# Side-chain swaps in a minibinder against a cupin domain protein

The target was a cupin domain-containing protein from Ornithinimicrobiaceae.

Target sequence: MTDPAHPVTGDLALTEDDASRVVDLQAEGASLLELARSGDRGRAVRSVIRQPGQNAILLAFPAGGGLPGHDAPGPASLLCLSGSVVLAAGEDEWRLPAGSAHVIPPVRHEVRAEVDSVCLLTVSLPLPADPPGTVS

Starting minibinder sequence: SREELIRRIIEVIQEIIIFVSMFLDFLRYRAGRGDADGEEEERVRRFFLYWLRLFLEQLEDLLEKLRRAQ

Folding the sequences together gives this model.
Amino acid sequence: MTDPAHPVTGDLALTEDDASRVVDLQAEGASLLELARSGDRGRAVRSVIRQPGQNAILLAFPAGGGLPGHDAPGPASLLCLSGSVVLAAGEDEWRLPAGSAHVIPPVRHEVRAEVDSVCLLTVSLPLPADPPGTVS
Amino acid sequence: SREELIRRIIEVIQEIIIFVSMFLDFLRYRAGRGDADGEEEERVRRFFLYWLRLFLEQLEDLLEKLRRAQ
Repeated sequence: MTDPAHPVTGDLALTEDDASRVVDLQAEGASLLELARSGDRGRAVRSVIRQPGQNAILLAFPAGGGLPGHDAPGPASLLCLSGSVVLAAGEDEWRLPAGSAHVIPPVRHEVRAEVDSVCLLTVSLPLPADPPGTVS
Repeated sequence: SREELIRRIIEVIQEIIIFVSMFLDFLRYRAGRGDADGEEEERVRRFFLYWLRLFLEQLEDLLEKLRRAQ
């Protein structure tokens, strides 16, 4: 006889644990921003989604901080979760206030924060779909 | 707090290990295929080296903060 206070869904919770560790970008972003403020580099970073061919990196910048110039390895985009940043590439600049996103051009680019900001960088990588440990 | 520092240090170490593992998998994959795209390989190399350096710098800063907390 199944106990109504402990339904079968308790067993299904194991499947839901397998399905997701939900990343709380707001909480992680605030924590990263606090870390960035306590240092001198003008940023703190955390890889939050990692799978074959895809990475998402959470970025926190105190005002005036940012990411130094670098190249994107493949298709990439930048999403501003809070604050406001400027994405610069060559002579082009795009201001990204909170809630906005833009493609990262396939050239050297940098990010500068106008105010304390949190962003999510998503990058596609040309990596094997089946890592060696998953193919027999 | 000290607990938060230790937790953050562990997370950064895990990120570094995963990134190194992904890079090694890429290198093994390219060597095994025999097809060469030198520009693609260089872009992937720059990506991994760039972010690994940033994670390592962050780890060093966290370790210094932990030492000072003694």

All structures and binding effects described here were inferred by computation, not observed in experiments.

## The binder's helices and the target's strands

The E15I variant showed poorer predicted binding than the starting design. In binder helix 1, Glu15 had lain against target Arg46 and Ser47, forming a salt bridge with the arginine and a hydrogen bond to the serine's backbone. Isoleucine can make neither bond and found no lasting partner. The binder also shifted, losing its Glu11 bridge to target Arg46 and its Ile18 contact with target Arg50, while Ile18 met target Ser47 instead.

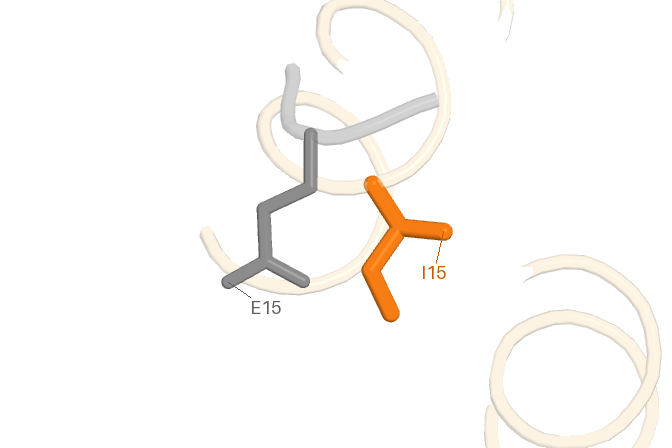
E15I, with the old binder overlaid on the new pose, the old side chain gray and the new one orange; target residues, otherwise blue, are too distant to appear. Here and below, any dashes link polar atoms that lie close in one sampled model; the text follows the consensus of the predictions, so the two can differ.

When E11P was evaluated, the resulting design was predicted to bind far more loosely than the starting design. Binder Glu11 had formed a salt bridge with target Arg46, although it also sat near the like-charged target Glu28. The variant could not be placed reliably on the target. Proline lacks a backbone amide hydrogen, so it probably disturbed helix 1 besides removing the bridge.

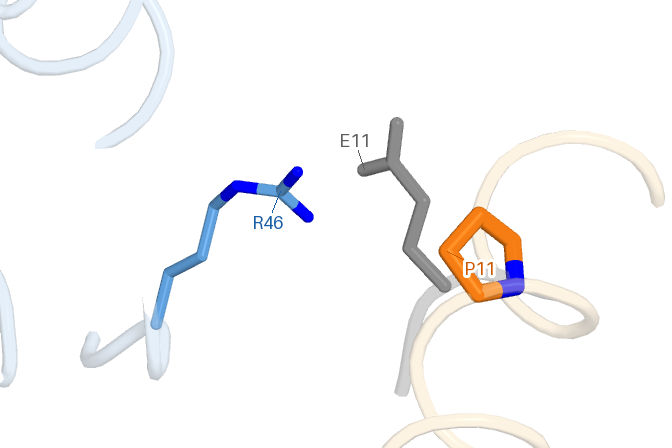
E11P overlaid on the earlier design's pose, with target Arg46.

The F47V variant, built from the starting design, was the weaker binder in the predictions. In binder helix 2, Phe47 had reached target Pro73, Val123 and Leu125, whereas valine reached only Pro73. The pose moved, and binder Trp51 lost target Val45 and Leu67. New polar contacts with target Arg41 apparently could not make up for the lost hydrophobic packing.

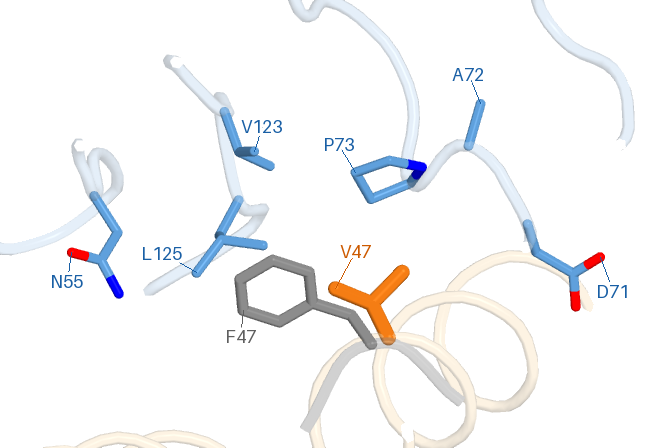
F47V among target residues including Pro73, Val123 and Leu125.

The D25E variant showed essentially unchanged computed binding. Neither acid at this helix 1 position kept a steady contact with the target, which may explain why the extra methylene mattered little. The hydrogen bond from binder Glu15 to the target Ser47 backbone disappeared without evident cost. The swap was not retained.

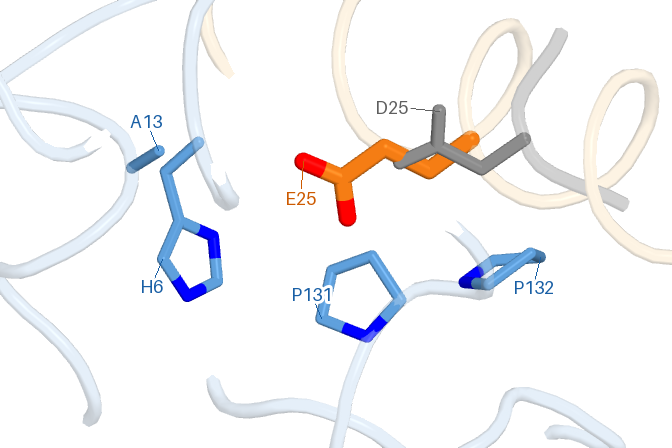
D25E with target His6, Ala13, Pro131 and Pro132.

Evaluation of E15K gave a looser predicted binder than the starting design. Lysine gave up the glutamate's bonds to target Arg46 and Ser47 and brought a positive charge close to target Arg50. Binder Tyr29 gained a contact with target Pro132, but this did not rescue the variant. Together with E15I, the result suggested that this arginine-bearing strand prefers an acidic partner.

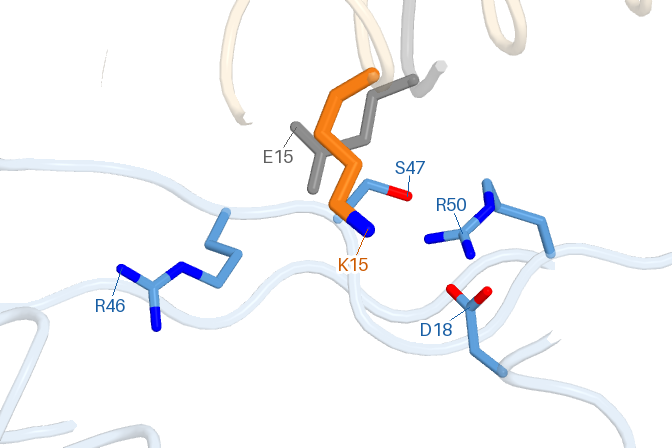
E15K with target Asp18, Arg46, Ser47 and Arg50.

## The target's loops

The R46K variant was made from the starting design and was modelled as neither stronger nor weaker. The binder's own Arg46, in helix 2, had formed a salt bridge with target Asp71. Lysine preserved both the charge and the bridge, as expected of a conservative swap.

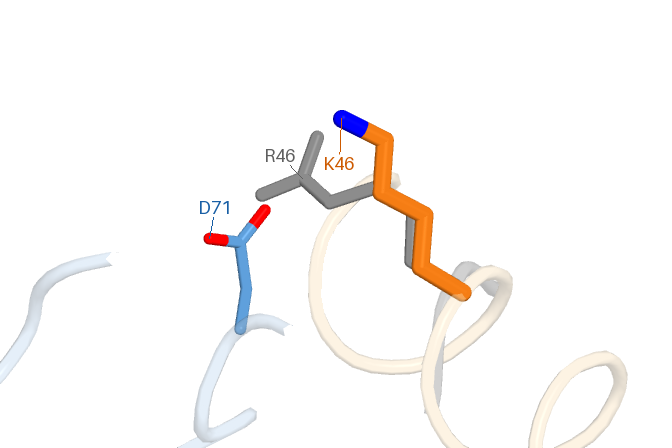
Binder swap R46K beside target Asp71.

The V44K variant showed much poorer predicted binding. In helix 2, binder Val44 had rested against target Pro126, and with lysine there no dependable binding arrangement emerged. A long, charged side chain is plausibly a poor match for a close contact with a nonpolar proline ring, although the uncertain structure left this explanation tentative.

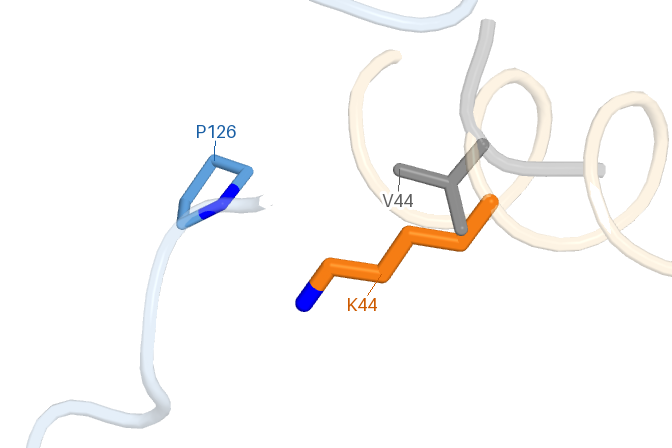
V44K beside target Pro126.

With R46E, the binder was predicted to hold the target about as tightly as the starting design did. Reversing the charge removed the salt bridge to target Asp71, and the glutamate took up no other stable contact. That bridge therefore seemed to contribute little, as is common for ion pairs exposed to water. Neither swap at this position was kept.

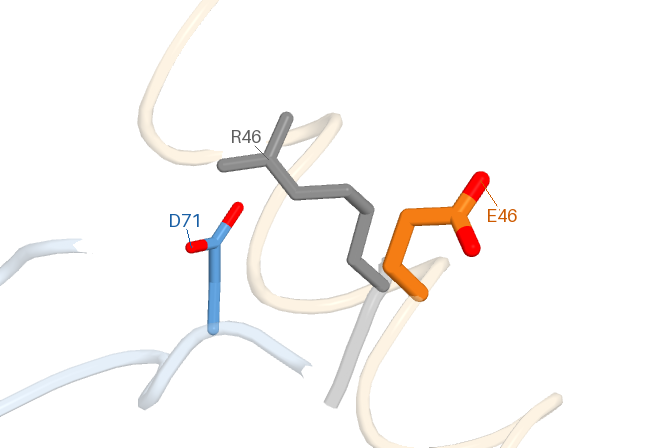
Binder swap R46E beside target Asp71.

The E57R variant, also built from the starting design, was computed to be the weaker binder. In helix 2, binder Glu57 had formed salt bridges with target Arg41 and Arg43. Arginine still lay against Arg41, but now set like charges side by side. Replacing attraction with repulsion at this basic loop was the likely cause.

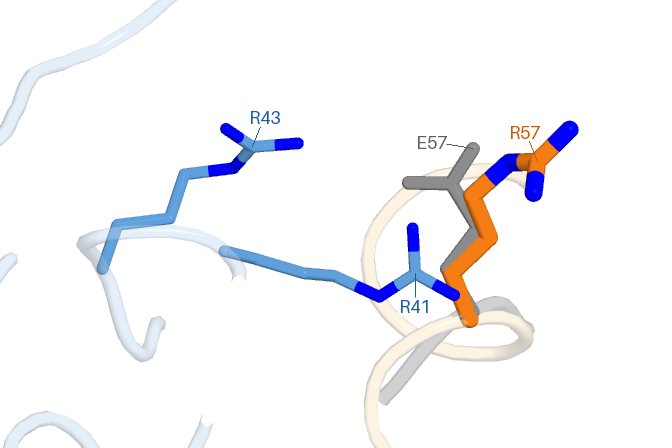
E57R with target Arg41 and Arg43.

The Y29L variant showed about the same predicted binding as the starting design and was not adopted. Binder Tyr29, in helix 1, had touched target Pro128, and leucine did the same. A nonpolar surface appeared sufficient here, with no particular need for the ring or its hydroxyl.

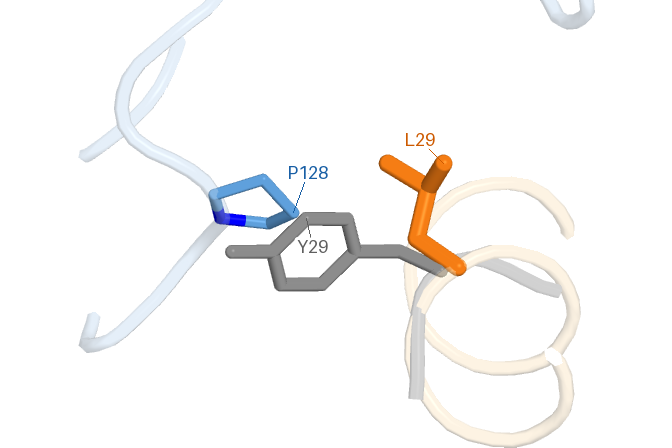
Y29L beside target Pro128, with the old binder overlaid on the new pose.

## The target strand from Val45 to Gln51

When E15D was evaluated, the result was a tighter predicted binder than the starting design. Aspartate kept the salt bridge to target Arg46 and the hydrogen bond to the target Ser47 backbone, though it no longer packed against the arginine. Elsewhere, binder Ile17 gained contact with target Leu12, and binder Phe19 with target Ile57. The shorter acid may have let helix 1 settle closer while preserving the charge that isoleucine and lysine lacked. This variant became the best design so far.

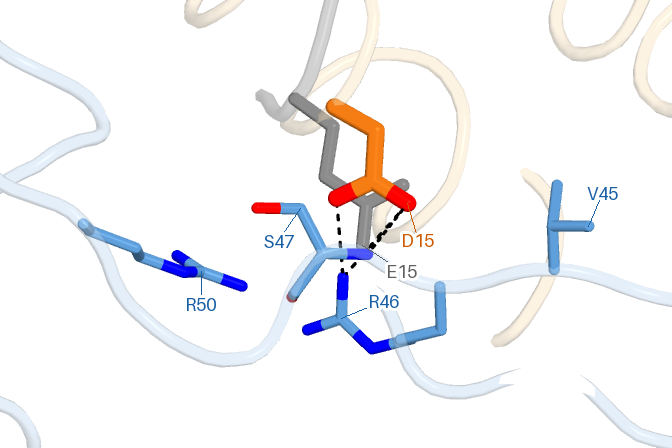
E15D with target Val45, Arg46, Ser47 and Arg50.

The F55V variant was built on the E15D design and was predicted to be by far the weaker binder. In helix 2, binder Phe55 had packed against target Val45, which valine only grazed. Binder Asp15, Ile17 and Gln58 also lost their packing with target Ser47, Leu12 and Leu35, respectively, although binder Tyr29 picked up target Ala129. Losses along both helices suggested that the large ring helped to seat the whole binder.

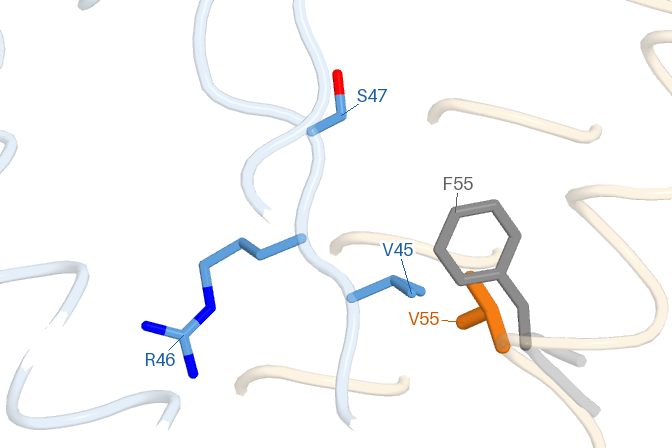
F55V with target Val45, Arg46 and Ser47.

The I18Y variant showed better predicted binding than the E15D design. In helix 1, binder Ile18 had contacted only target Arg50. Tyrosine kept that contact, extended to target Asn55, and formed hydrogen bonds with Asn55 and the backbone of target Gln51. Binder Met22 also came against target Leu125. A broad ring tipped with a hydroxyl probably suited this polar patch because it could both pack and donate or accept hydrogen bonds. E15D/I18Y was carried forward as the best design so far.

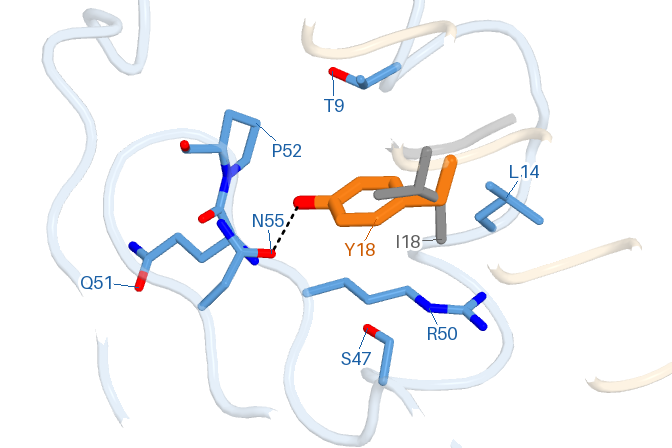
I18Y among target residues including Arg50, Gln51, Pro52 and Asn55.

Evaluation of L54I gave a binder expected to be about as tight as the best design so far. In helix 2, binder Leu54 had leaned on target Arg43, whereas isoleucine met target Val45. Binder Arg8 and Gln58 no longer packed against target Leu35. The contacts were thus rearranged with no apparent net benefit, and leucine was retained.

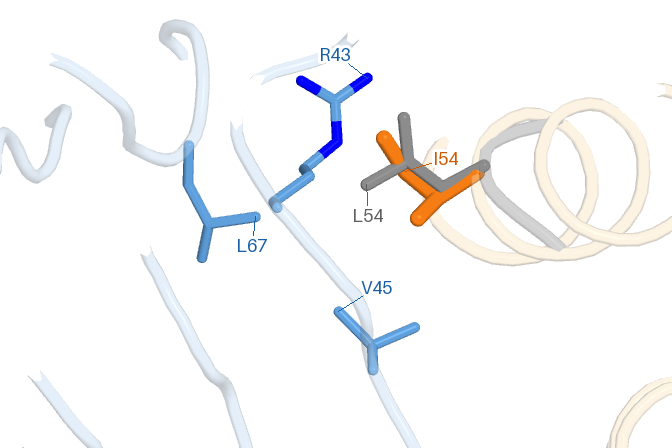
L54I with target Arg43, Val45 and Leu67.

## Target Leu127 and the arginine patches

The F26Y variant was derived from E15D/I18Y and was neither stronger nor weaker in the predictions. Either ring at this helix 1 position lay against target Leu127. The added hydroxyl found no partner on the target, consistent with the neutral result, and the swap was set aside.

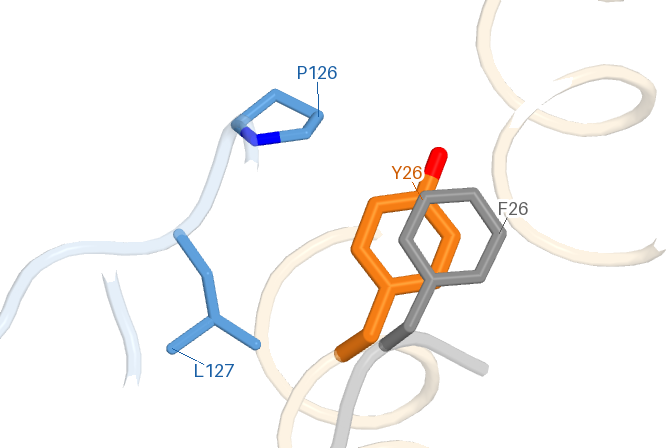
F26Y with target Pro126 and Leu127.

The Y18K variant showed poorer computed binding than the best design so far. Lysine still lay along target Arg50, but placed a like charge beside it and lost the tyrosine's interactions with target Gln51 and Asn55. Binder Met22 parted from target Leu125, while binder Phe55 gained target Arg46. Repulsion and the missing tyrosine contacts probably both contributed, but this swap could not separate them.

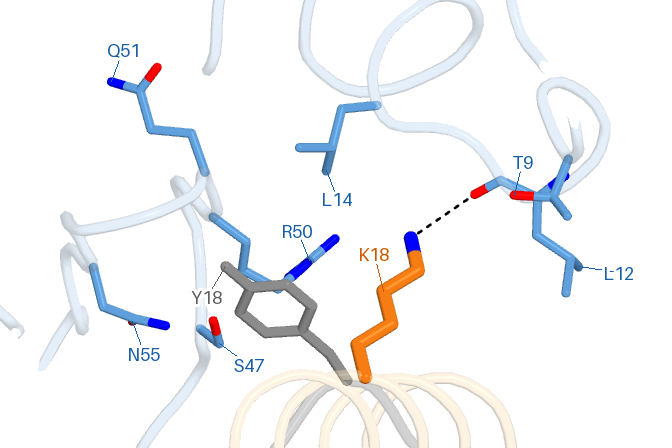
Y18K among target residues including Arg50, Gln51 and Asn55.

E57R was evaluated again, now on E15D/I18Y, and the resulting binder was predicted to be looser than that design. The glutamate's salt bridges gave way to a positive charge near target Arg41 and Arg43, and binder Tyr18 lost its packing and hydrogen bond with target Asn55. Agreement between the two backgrounds supported a local preference for negative charge.

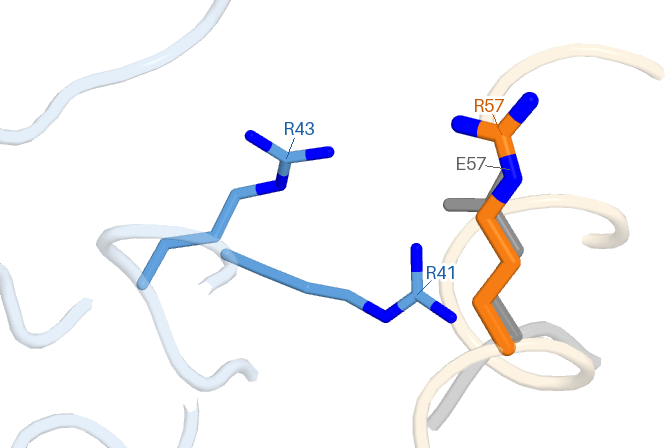
E57R in the E15D/I18Y background, with target Arg41 and Arg43.

The D25S variant, built from the best design so far, was modelled as binding about equally well and was not kept. Binder Asp25 had only brushed target Leu127, and serine made no persistent contact. As with D25E, the position appeared peripheral to the interface.

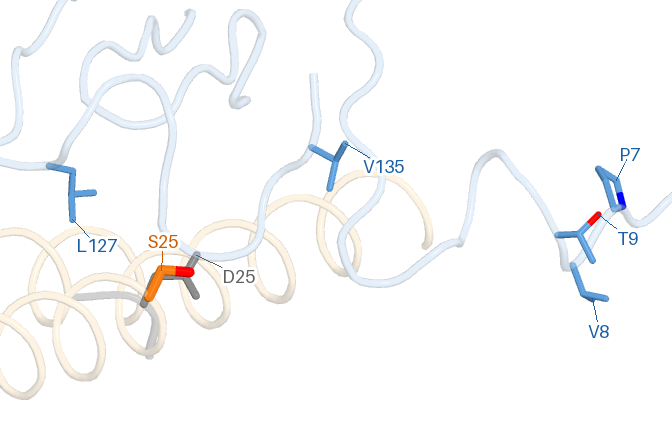
D25S with target Pro7, Val8, Thr9, Leu127 and Val135.

## The interface as a whole

The best design overall was E15D/I18Y, which was predicted to bind far better than the starting design and had a confidently modelled interface.

Final minibinder sequence: SREELIRRIIEVIQDIIYFVSMFLDFLRYRAGRGDADGEEEERVRRFFLYWLRLFLEQLEDLLEKLRRAQ

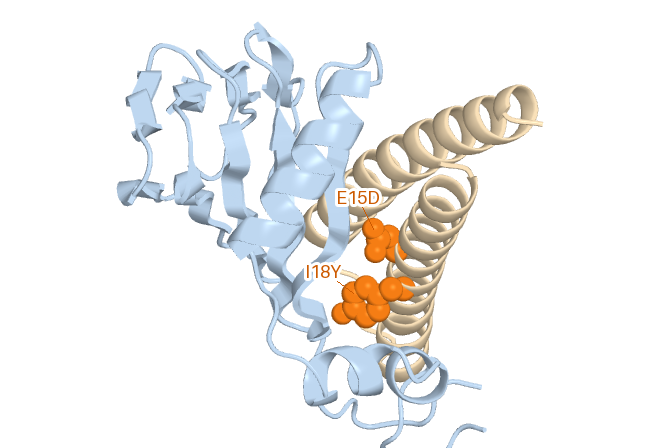
The final complex, with the target pale blue, the binder pale orange and the E15D/I18Y side chains as orange spheres.

The predictions favored acidic side chains opposite the target's arginines. At binder position 15, aspartate was preferred over glutamate, and in the final model it bridged target Arg46 and Arg50 while bonding to the Ser47 backbone. Binder Glu57 similarly paired with target Arg41 and Arg43. At binder position 18, tyrosine was the best residue tried, combining packing against target Arg50 with hydrogen bonds to target Gln51 and Asn55.

Along helix 2, the predictions favored nonpolar packing: binder Phe47 against target Pro73, Val123 and Leu125, binder Phe55 against target Val45, and binder Val44 against target Pro126. Binder Trp51 also covered a broad hydrophobic patch, although it was never varied. Binder positions 25, 26, 29, 46 and 54 tolerated the swaps tried without benefiting from them.

The changes to avoid, according to the predictions, were positive charge at binder positions 15, 18, 44 or 57, loss of the acid at position 15, shrinking Phe47 or Phe55 to valine, and proline at position 11 within helix 1.